Scientist: The target is the addiction module toxin RelE from Enterobacterales: MPELEWKRKADKQLSQIPEPYRSMIRDRIRELRNWPDVEHLVIEKLTDDKEQRRKLVVGNYRVLWKIVKGQPVVIEILEVLRRTSKTYSKR

The starting nanobody, numbered sequentially along its chain, is: QLQLVESGGGLVQAGGSMRLSCAASRNFYYLTVGWHRQAPGKQRELVAKIDYDSTAYADSVKGRFTISRDNTKNTVYLQMNSLKVEDTAVYYCAAWDFEAEKYYWGQGTQVTVSS

Co-folded model of the target and the binder:
């Protein structure tokens, strides 16, 4: 069962997010402990990423995370970011 | 404690459309809701899911199926377009409870696509 490791940046970013979104994000991040059995999460791979990082999608928020192989396997929570406005577009 | 009731299944011709509904007994806004299907002799598979306003689809249904949510009615929908015979299955609505780490399942609704 993977262990979760929170980077300081991710902890700080999450703490700045208001409820109910903070709790929603935290609960979904904890579910990553069941990797790879996480079909109920929305996860996207990053294109052309050297570290094979992944995004966990929670509403308007994105959690950047990656898997570090080892004993135990570690899941690193790297950042928690808000999605940019979808009204901003190039025509 | 959370009850899910599917409706909208039935018989449809290939190339046709059908909309499934999943009504919840209470607010399930904070849960991940998905549509799963199981054809005879096959394993159940997730075909669409919605978490808040974010959606994801199985490759076999992308561009044909759309999952959506109406929180004022505690209802999740699956719009199925351009149906194929291989879409024939029992379709189940399920909601994932992140705290209990379990699914709540509906009873299922049969979708049959005739050629």
């Amino acid at each position: 069962m993977p262990e979760l490791e929170w980077k300081r940046k991710a902890d700080k970013q999450l703490s700045q997010i208001p409820e109910p979104y903070r709790s929603m994000i935290r609960d979904r991040i904890r579910e990553l402990r069941n990797w790879p059995d996480v079909e109920h999460l929305v996860i996207e791979k990053l294109t052309d990423d050297k570290e094979q990082r992944r995004k966990l999608v929670v509403g308007n928020y994105r959690v950047l995370w990656k898997i570090v192989k080892g004993q135990p396997v570690v899941i690193e929570i790297l950042e928690v970011l808000r999605r940019t406005s979808k009204t901003y577009s190039k025509r | 404690q959370l009850q899910l009731v599917e409706s909208g299944g039935g018989l449809v011709q290939a190339g046709g459309s059908m909309r499934l509904s999943c009504a919840a007994s209470r607010n399930f806004y904070y849960l991940t809701v998905g549509w799963h299907r199981q054809a005879p002799g096959k394993q159940r598979e997730l075909v669409a899911k919605i978490d808040y306003d974010s959606t994801a689809y199985a490759d076999s249904v992308k561009g044909r199926f759309t999952i959506s949510r109406d929180n004022t009615k505690n209802t999740v929908y699956l719009q199925m377009n351009s149906l194929k015979v291989e879409d024939t299955a029992v379709y189940y609505c399920a909601a994932w409870d992140f705290e209990a780490e379990k699914y709540y399942w509906g009873q299922g609704t049969q979708v049959t696509v005739s050629s």

Colleague: Every structure and binding effect here is computed rather than measured.

Scientist: True or false: a variant with K49I and F98K binds about as well as the starting template.

Colleague: False; it is predicted to bind worse. Binder K49 hydrogen-bonds to the backbone of target E39 and L41, while binder F98 rests against target R28, E31, H40 and L41. The variant has no reliable placement, and either replacement could be responsible.

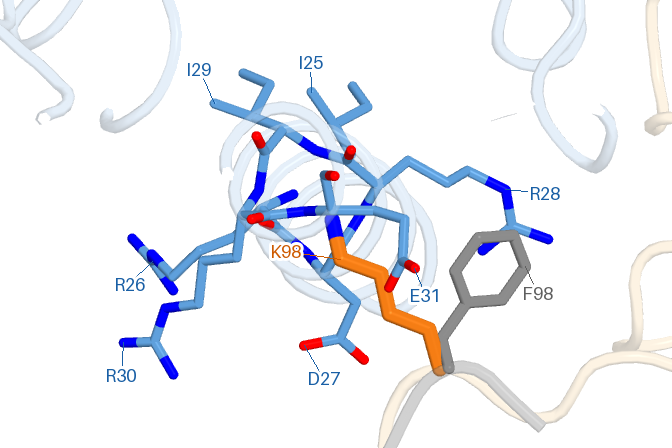
F98K is overlaid on the template's pose near target R28 and E31, with the old side chain gray, the new one orange and the target blue. Dashes in these pictures mark polar contacts in a single prediction; a bond that most other predictions lack is treated as absent in the text.

Scientist: Would F98L alone make a better or a worse binder?

Colleague: A worse one, by prediction, with no convincing bound arrangement. Leucine is still hydrophobic, so the patch around target R28 and H40 may need the broad, flat face of a ring.

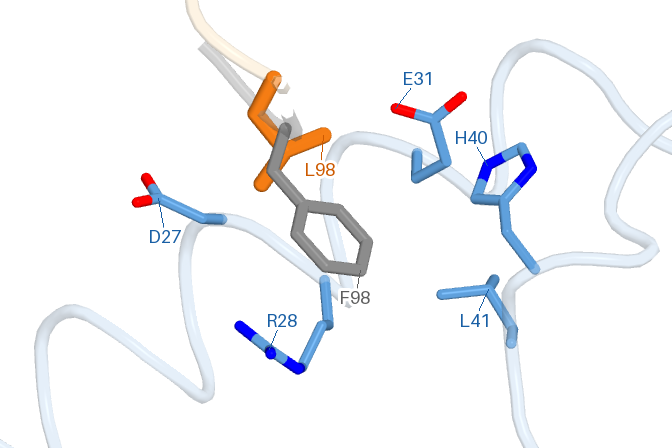
F98L is overlaid on the template's pose near target R28, E31, H40 and L41.

Scientist: Does D51Q improve binding, or is it a liability?

Colleague: It is a predicted liability. D51 in CDR2 forms a salt bridge with target R28. Glutamine's position is uncertain, but being neutral, it cannot supply that charge pairing, which probably explains the loss.

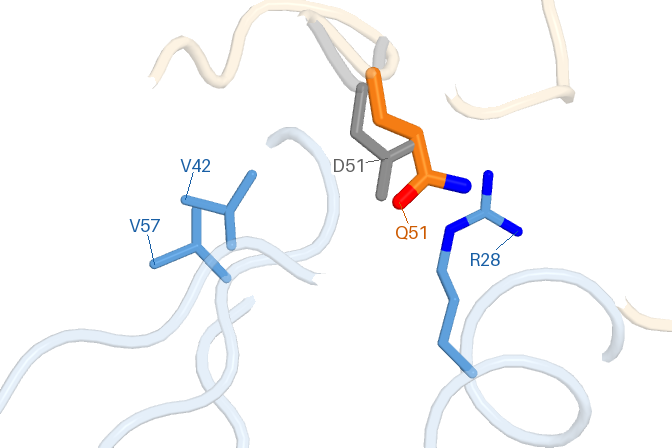
D51Q is overlaid on the template's pose near target R28, V42 and V57.

Scientist: The Y30G variant and the template bind about equally. True or false?

Colleague: False; modelled binding is worse. Y30 in CDR1 lies against target M24, and its backbone hydrogen-bonds to target R28. Glycine removes the side chain and adds flexibility, which this particular template seems unable to absorb, as no dependable complex emerges.

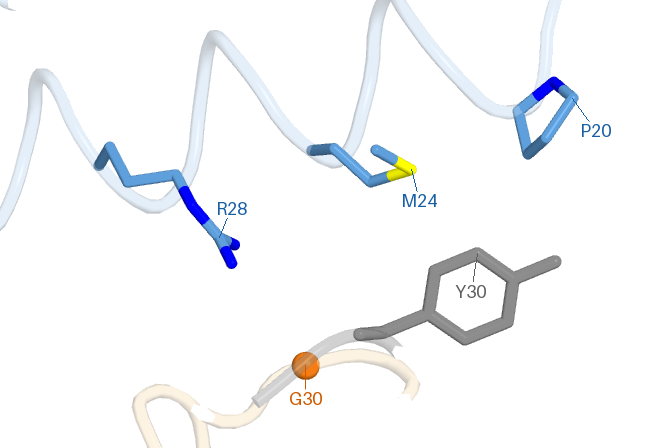
Y30G is shown with target P20, M24 and R28.

Scientist: Is the binder better or worse with D53N and W96Q?

Colleague: It is predicted to be worse, and its placement is unclear. D53 in CDR2 only grazes target G59 and N60, whereas W96 in CDR3 presses against target E31 and H40 and hydrogen-bonds to the latter. Losing that ring is a plausible cause, though the replacements are not separated.

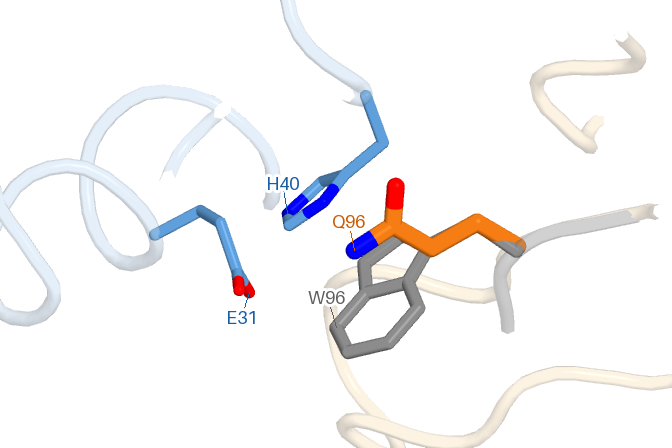
W96Q is overlaid on the template's pose near target E31 and H40.

Scientist: Do W96Y and E99K help binding or hurt it?

Colleague: They help predicted binding greatly, and this variant becomes the template. Tyrosine keeps a ring against target E31 and H40, now hydrogen-bonding to E31. Binder E99 has no steady partner, while lysine there forms a salt bridge with target D27. Both replacements plausibly suit this helix's acidic residues.

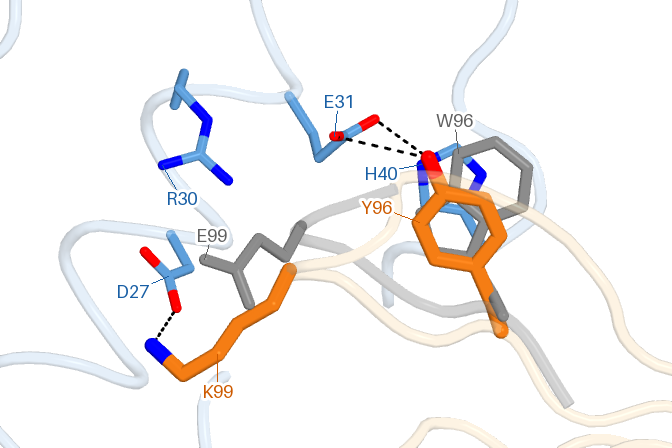
W96Y and E99K are shown with target D27, R30, E31 and H40.

Scientist: True or false: adding Y52L and E101R leaves binding about the same.

Colleague: False; computed binding is far better, and both join the template. In CDR2, leucine keeps tyrosine's contacts with target M24 and G59, trading target Y21 for the hydrophobic V58. In CDR3, E101 pairs with target R30 and R33 but sits near the like-charged target E31. Arginine gives up those bridges for one with E31. Better packing, relieved repulsion or both could account for the gain.

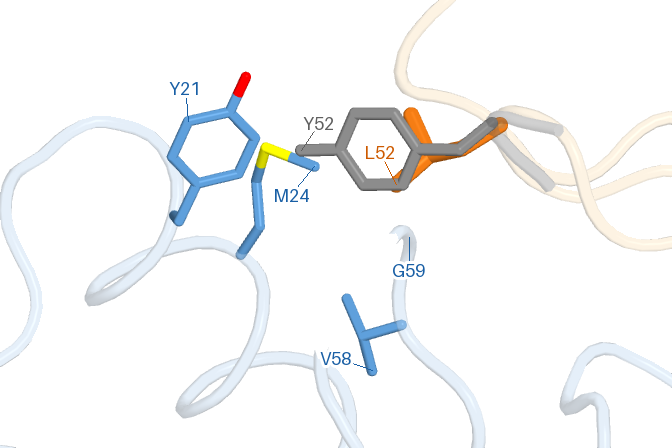
Y52L is shown with target Y21, M24, V58 and G59.

Scientist: Would Y30I with T32I make a better or a worse binder?

Colleague: A far worse one, by prediction. In CDR1, I30 keeps tyrosine's contacts. I32 touches target H40 and L41 but lacks threonine's hydrogen bond to the H40 backbone. Binder F98 also loses target H40, and binder R101 its bridge to target E31, suggesting that the disturbance spreads to CDR3.

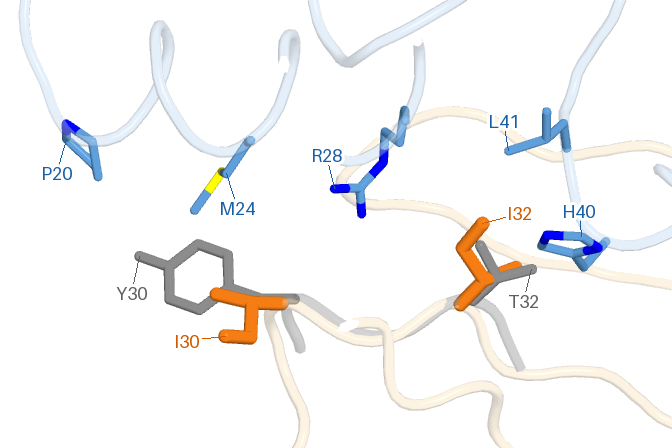
Y30I and T32I are shown with target M24, R28, H40 and L41.

Scientist: Are Y96H and F98S an improvement or a liability?

Colleague: A large predicted liability, leaving no trustworthy binding mode. Both template rings cover target E31 and H40, and the smaller, more polar histidine and serine probably cannot replace that surface.

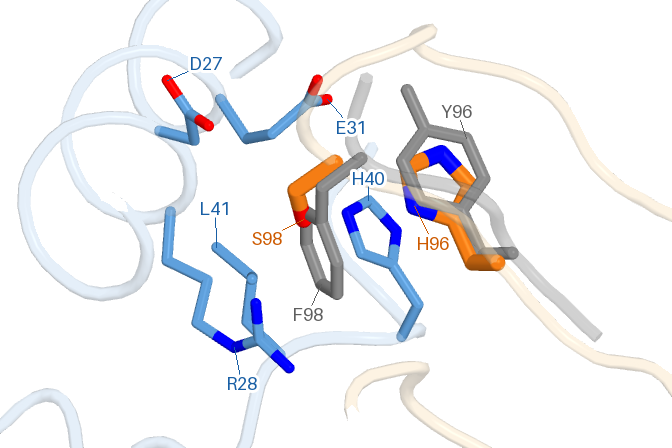
Y96H and F98S are shown with target R28, E31, H40 and L41.

Scientist: The S54N variant binds about as well as the template. True or false?

Colleague: False; it is expected to bind better and becomes the template. Serine in CDR2 touches target V42. Asparagine instead lies against target V57 and G59 and hydrogen-bonds to the G59 backbone, which its longer side chain apparently brings within reach.

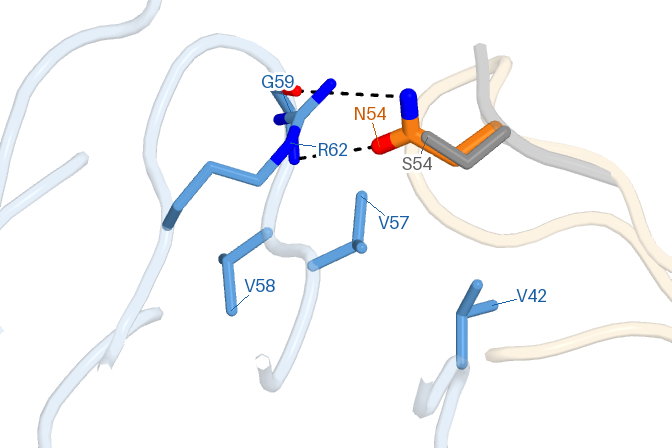
S54N is shown with target V42, V57 and G59.

Scientist: Is the binder better or worse with Y30G and T32V?

Colleague: Neither; predicted binding is comparable, so the template stays. Glycine loses target M24 but keeps the backbone bond to target R28. Valine still touches target H40, without threonine's hydrogen bond, and binder K99 loses its bridge to target D27. The contacts do not explain why these losses cost so little.

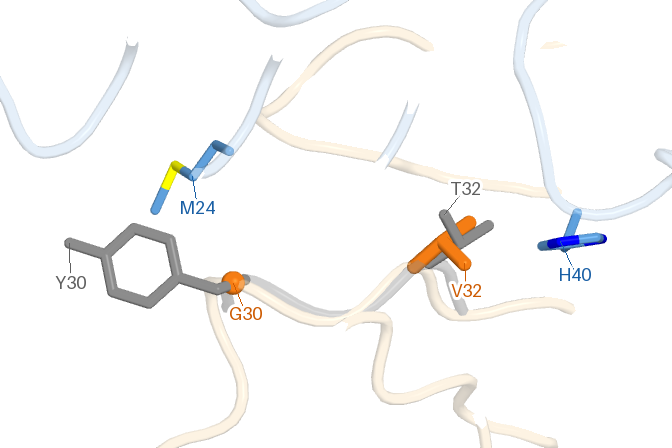
Y30G and T32V are shown with target M24 and H40.

Scientist: Does Y96H help or hurt when paired with F98V?

Colleague: The pair hurts modelled binding severely, and the variant cannot be placed with confidence. Valine is hydrophobic but short and branched, so alongside histidine it probably leaves target E31 and H40 poorly covered too.

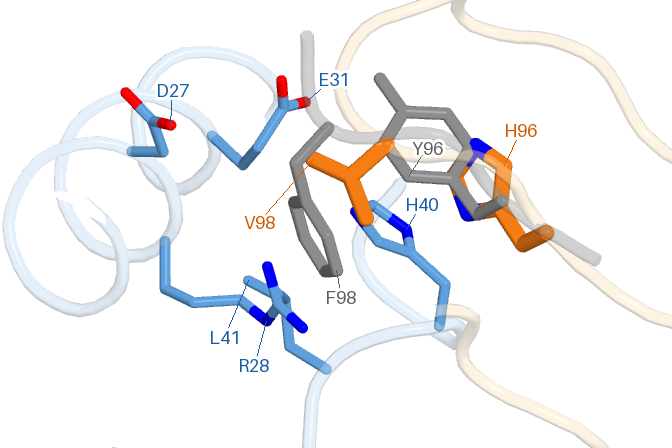
Y96H and F98V are shown with target R28, E31, H40 and L41.

Scientist: True or false: a variant with N54R and R101N roughly matches the template.

Colleague: False; it is predicted to bind worse. Binder R54 keeps the bond to the target G59 backbone but approaches the positive target R83. Binder N101 offers target E31 a hydrogen bond in place of a salt bridge. Either electrostatic change could contribute.

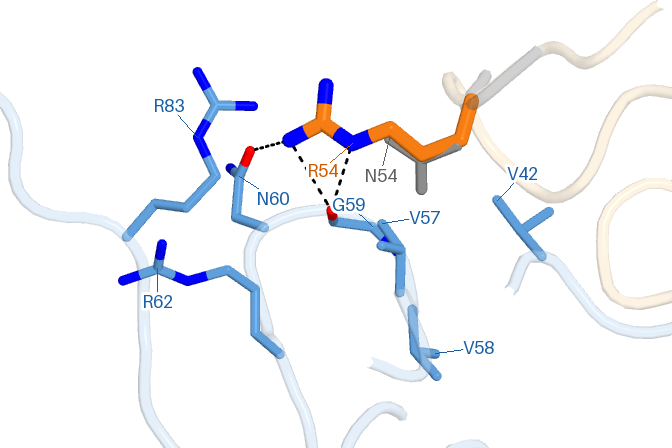
N54R is shown with target V42, V57, G59 and R83.

Scientist: Would K49F and D51W give a better or a worse binder?

Colleague: A far worse one in the predictions, with no credible bound position. Phenylalanine cannot make lysine's hydrogen bonds to target E39 and L41, and tryptophan cannot form aspartate's salt bridge with target R28. Their bulk may also crowd the interface.

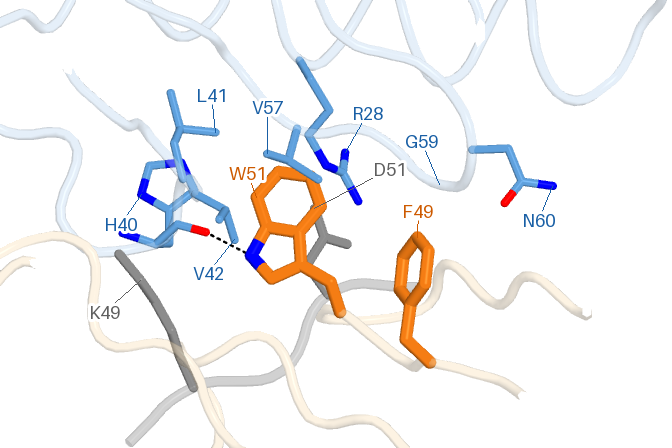
K49F and D51W are shown with target R28, H40, L41 and V42.

Scientist: Do F28I and D51E improve binding, or are they a liability?

Colleague: They are a predicted liability. Binder position 28, in CDR1, has no steady target contact either way. Binder E51 keeps the bridge to target R28 and adds packing there and on target V58, but binder L52 loses V58 and binder N54 loses its packing against target G59. The longer acid may displace its neighbours, though F28I could act indirectly.

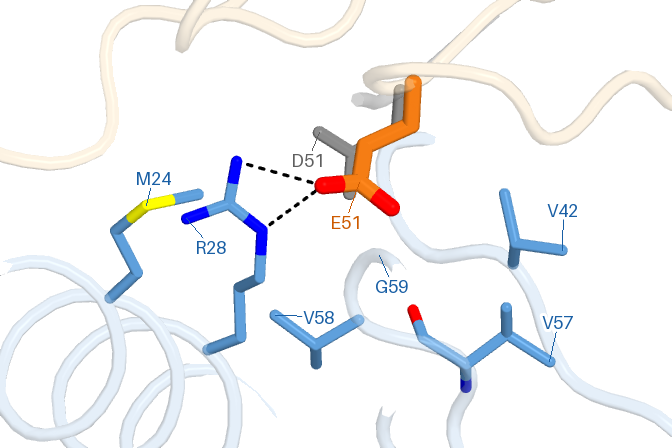
D51E is shown with target R28, V58 and G59.

Scientist: On the current template, Y30G alone leaves binding about equal. True or false?

Colleague: True, as modelled, and the template stays. Contact with target M24 goes, while the backbone bond to target R28 survives. The same replacement hurts the starting design, so the interactions gained since may make the ring dispensable.

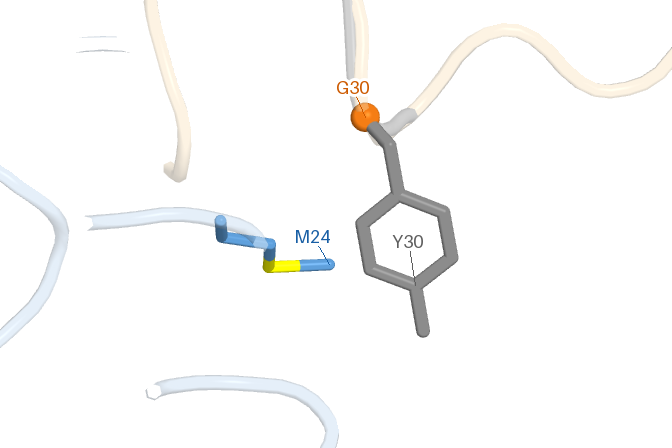
Y30G is shown with target M24.

Scientist: Which design ranks best overall?

Colleague: The variant with Y52L, S54N, W96Y, E99K and E101R, predicted to bind far better than the start: QLQLVESGGGLVQAGGSMRLSCAASRNFYYLTVGWHRQAPGKQRELVAKIDLDNTAYADSVKGRFTISRDNTKNTVYLQMNSLKVEDTAVYYCAAYDFKARKYYWGQGTQVTVSS

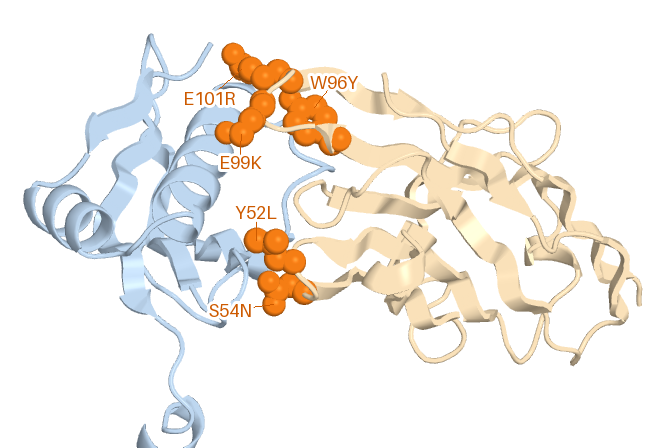
The final complex shows the target in pale blue and the binder in pale orange, with side chains that differ from the start as orange spheres.

Scientist: What does this target want from a binder?

Colleague: The predictions favor aromatic rings at binder positions 96 and 98, tyrosine and phenylalanine, over target E31 and H40. Around them they favor complementary charges: binder D51, K99 and R101 facing target R28, D27 and E31, respectively. Binder K49 and N54 supply hydrogen bonds to the target backbone, and binder L52 offers a compact hydrophobic contact with target M24 and V58. Several of these preferences rest on paired replacements, so their individual shares are uncertain.

Binder position 30 can lose its side chain in the best design, even with valine at 32, but isoleucine at both fares poorly. The predictions also disfavor shrinking the CDR3 rings, neutralizing binder D51, putting bulky aromatics at both 49 and 51, and possibly lengthening the acid at 51 or bringing positive charge near target R83.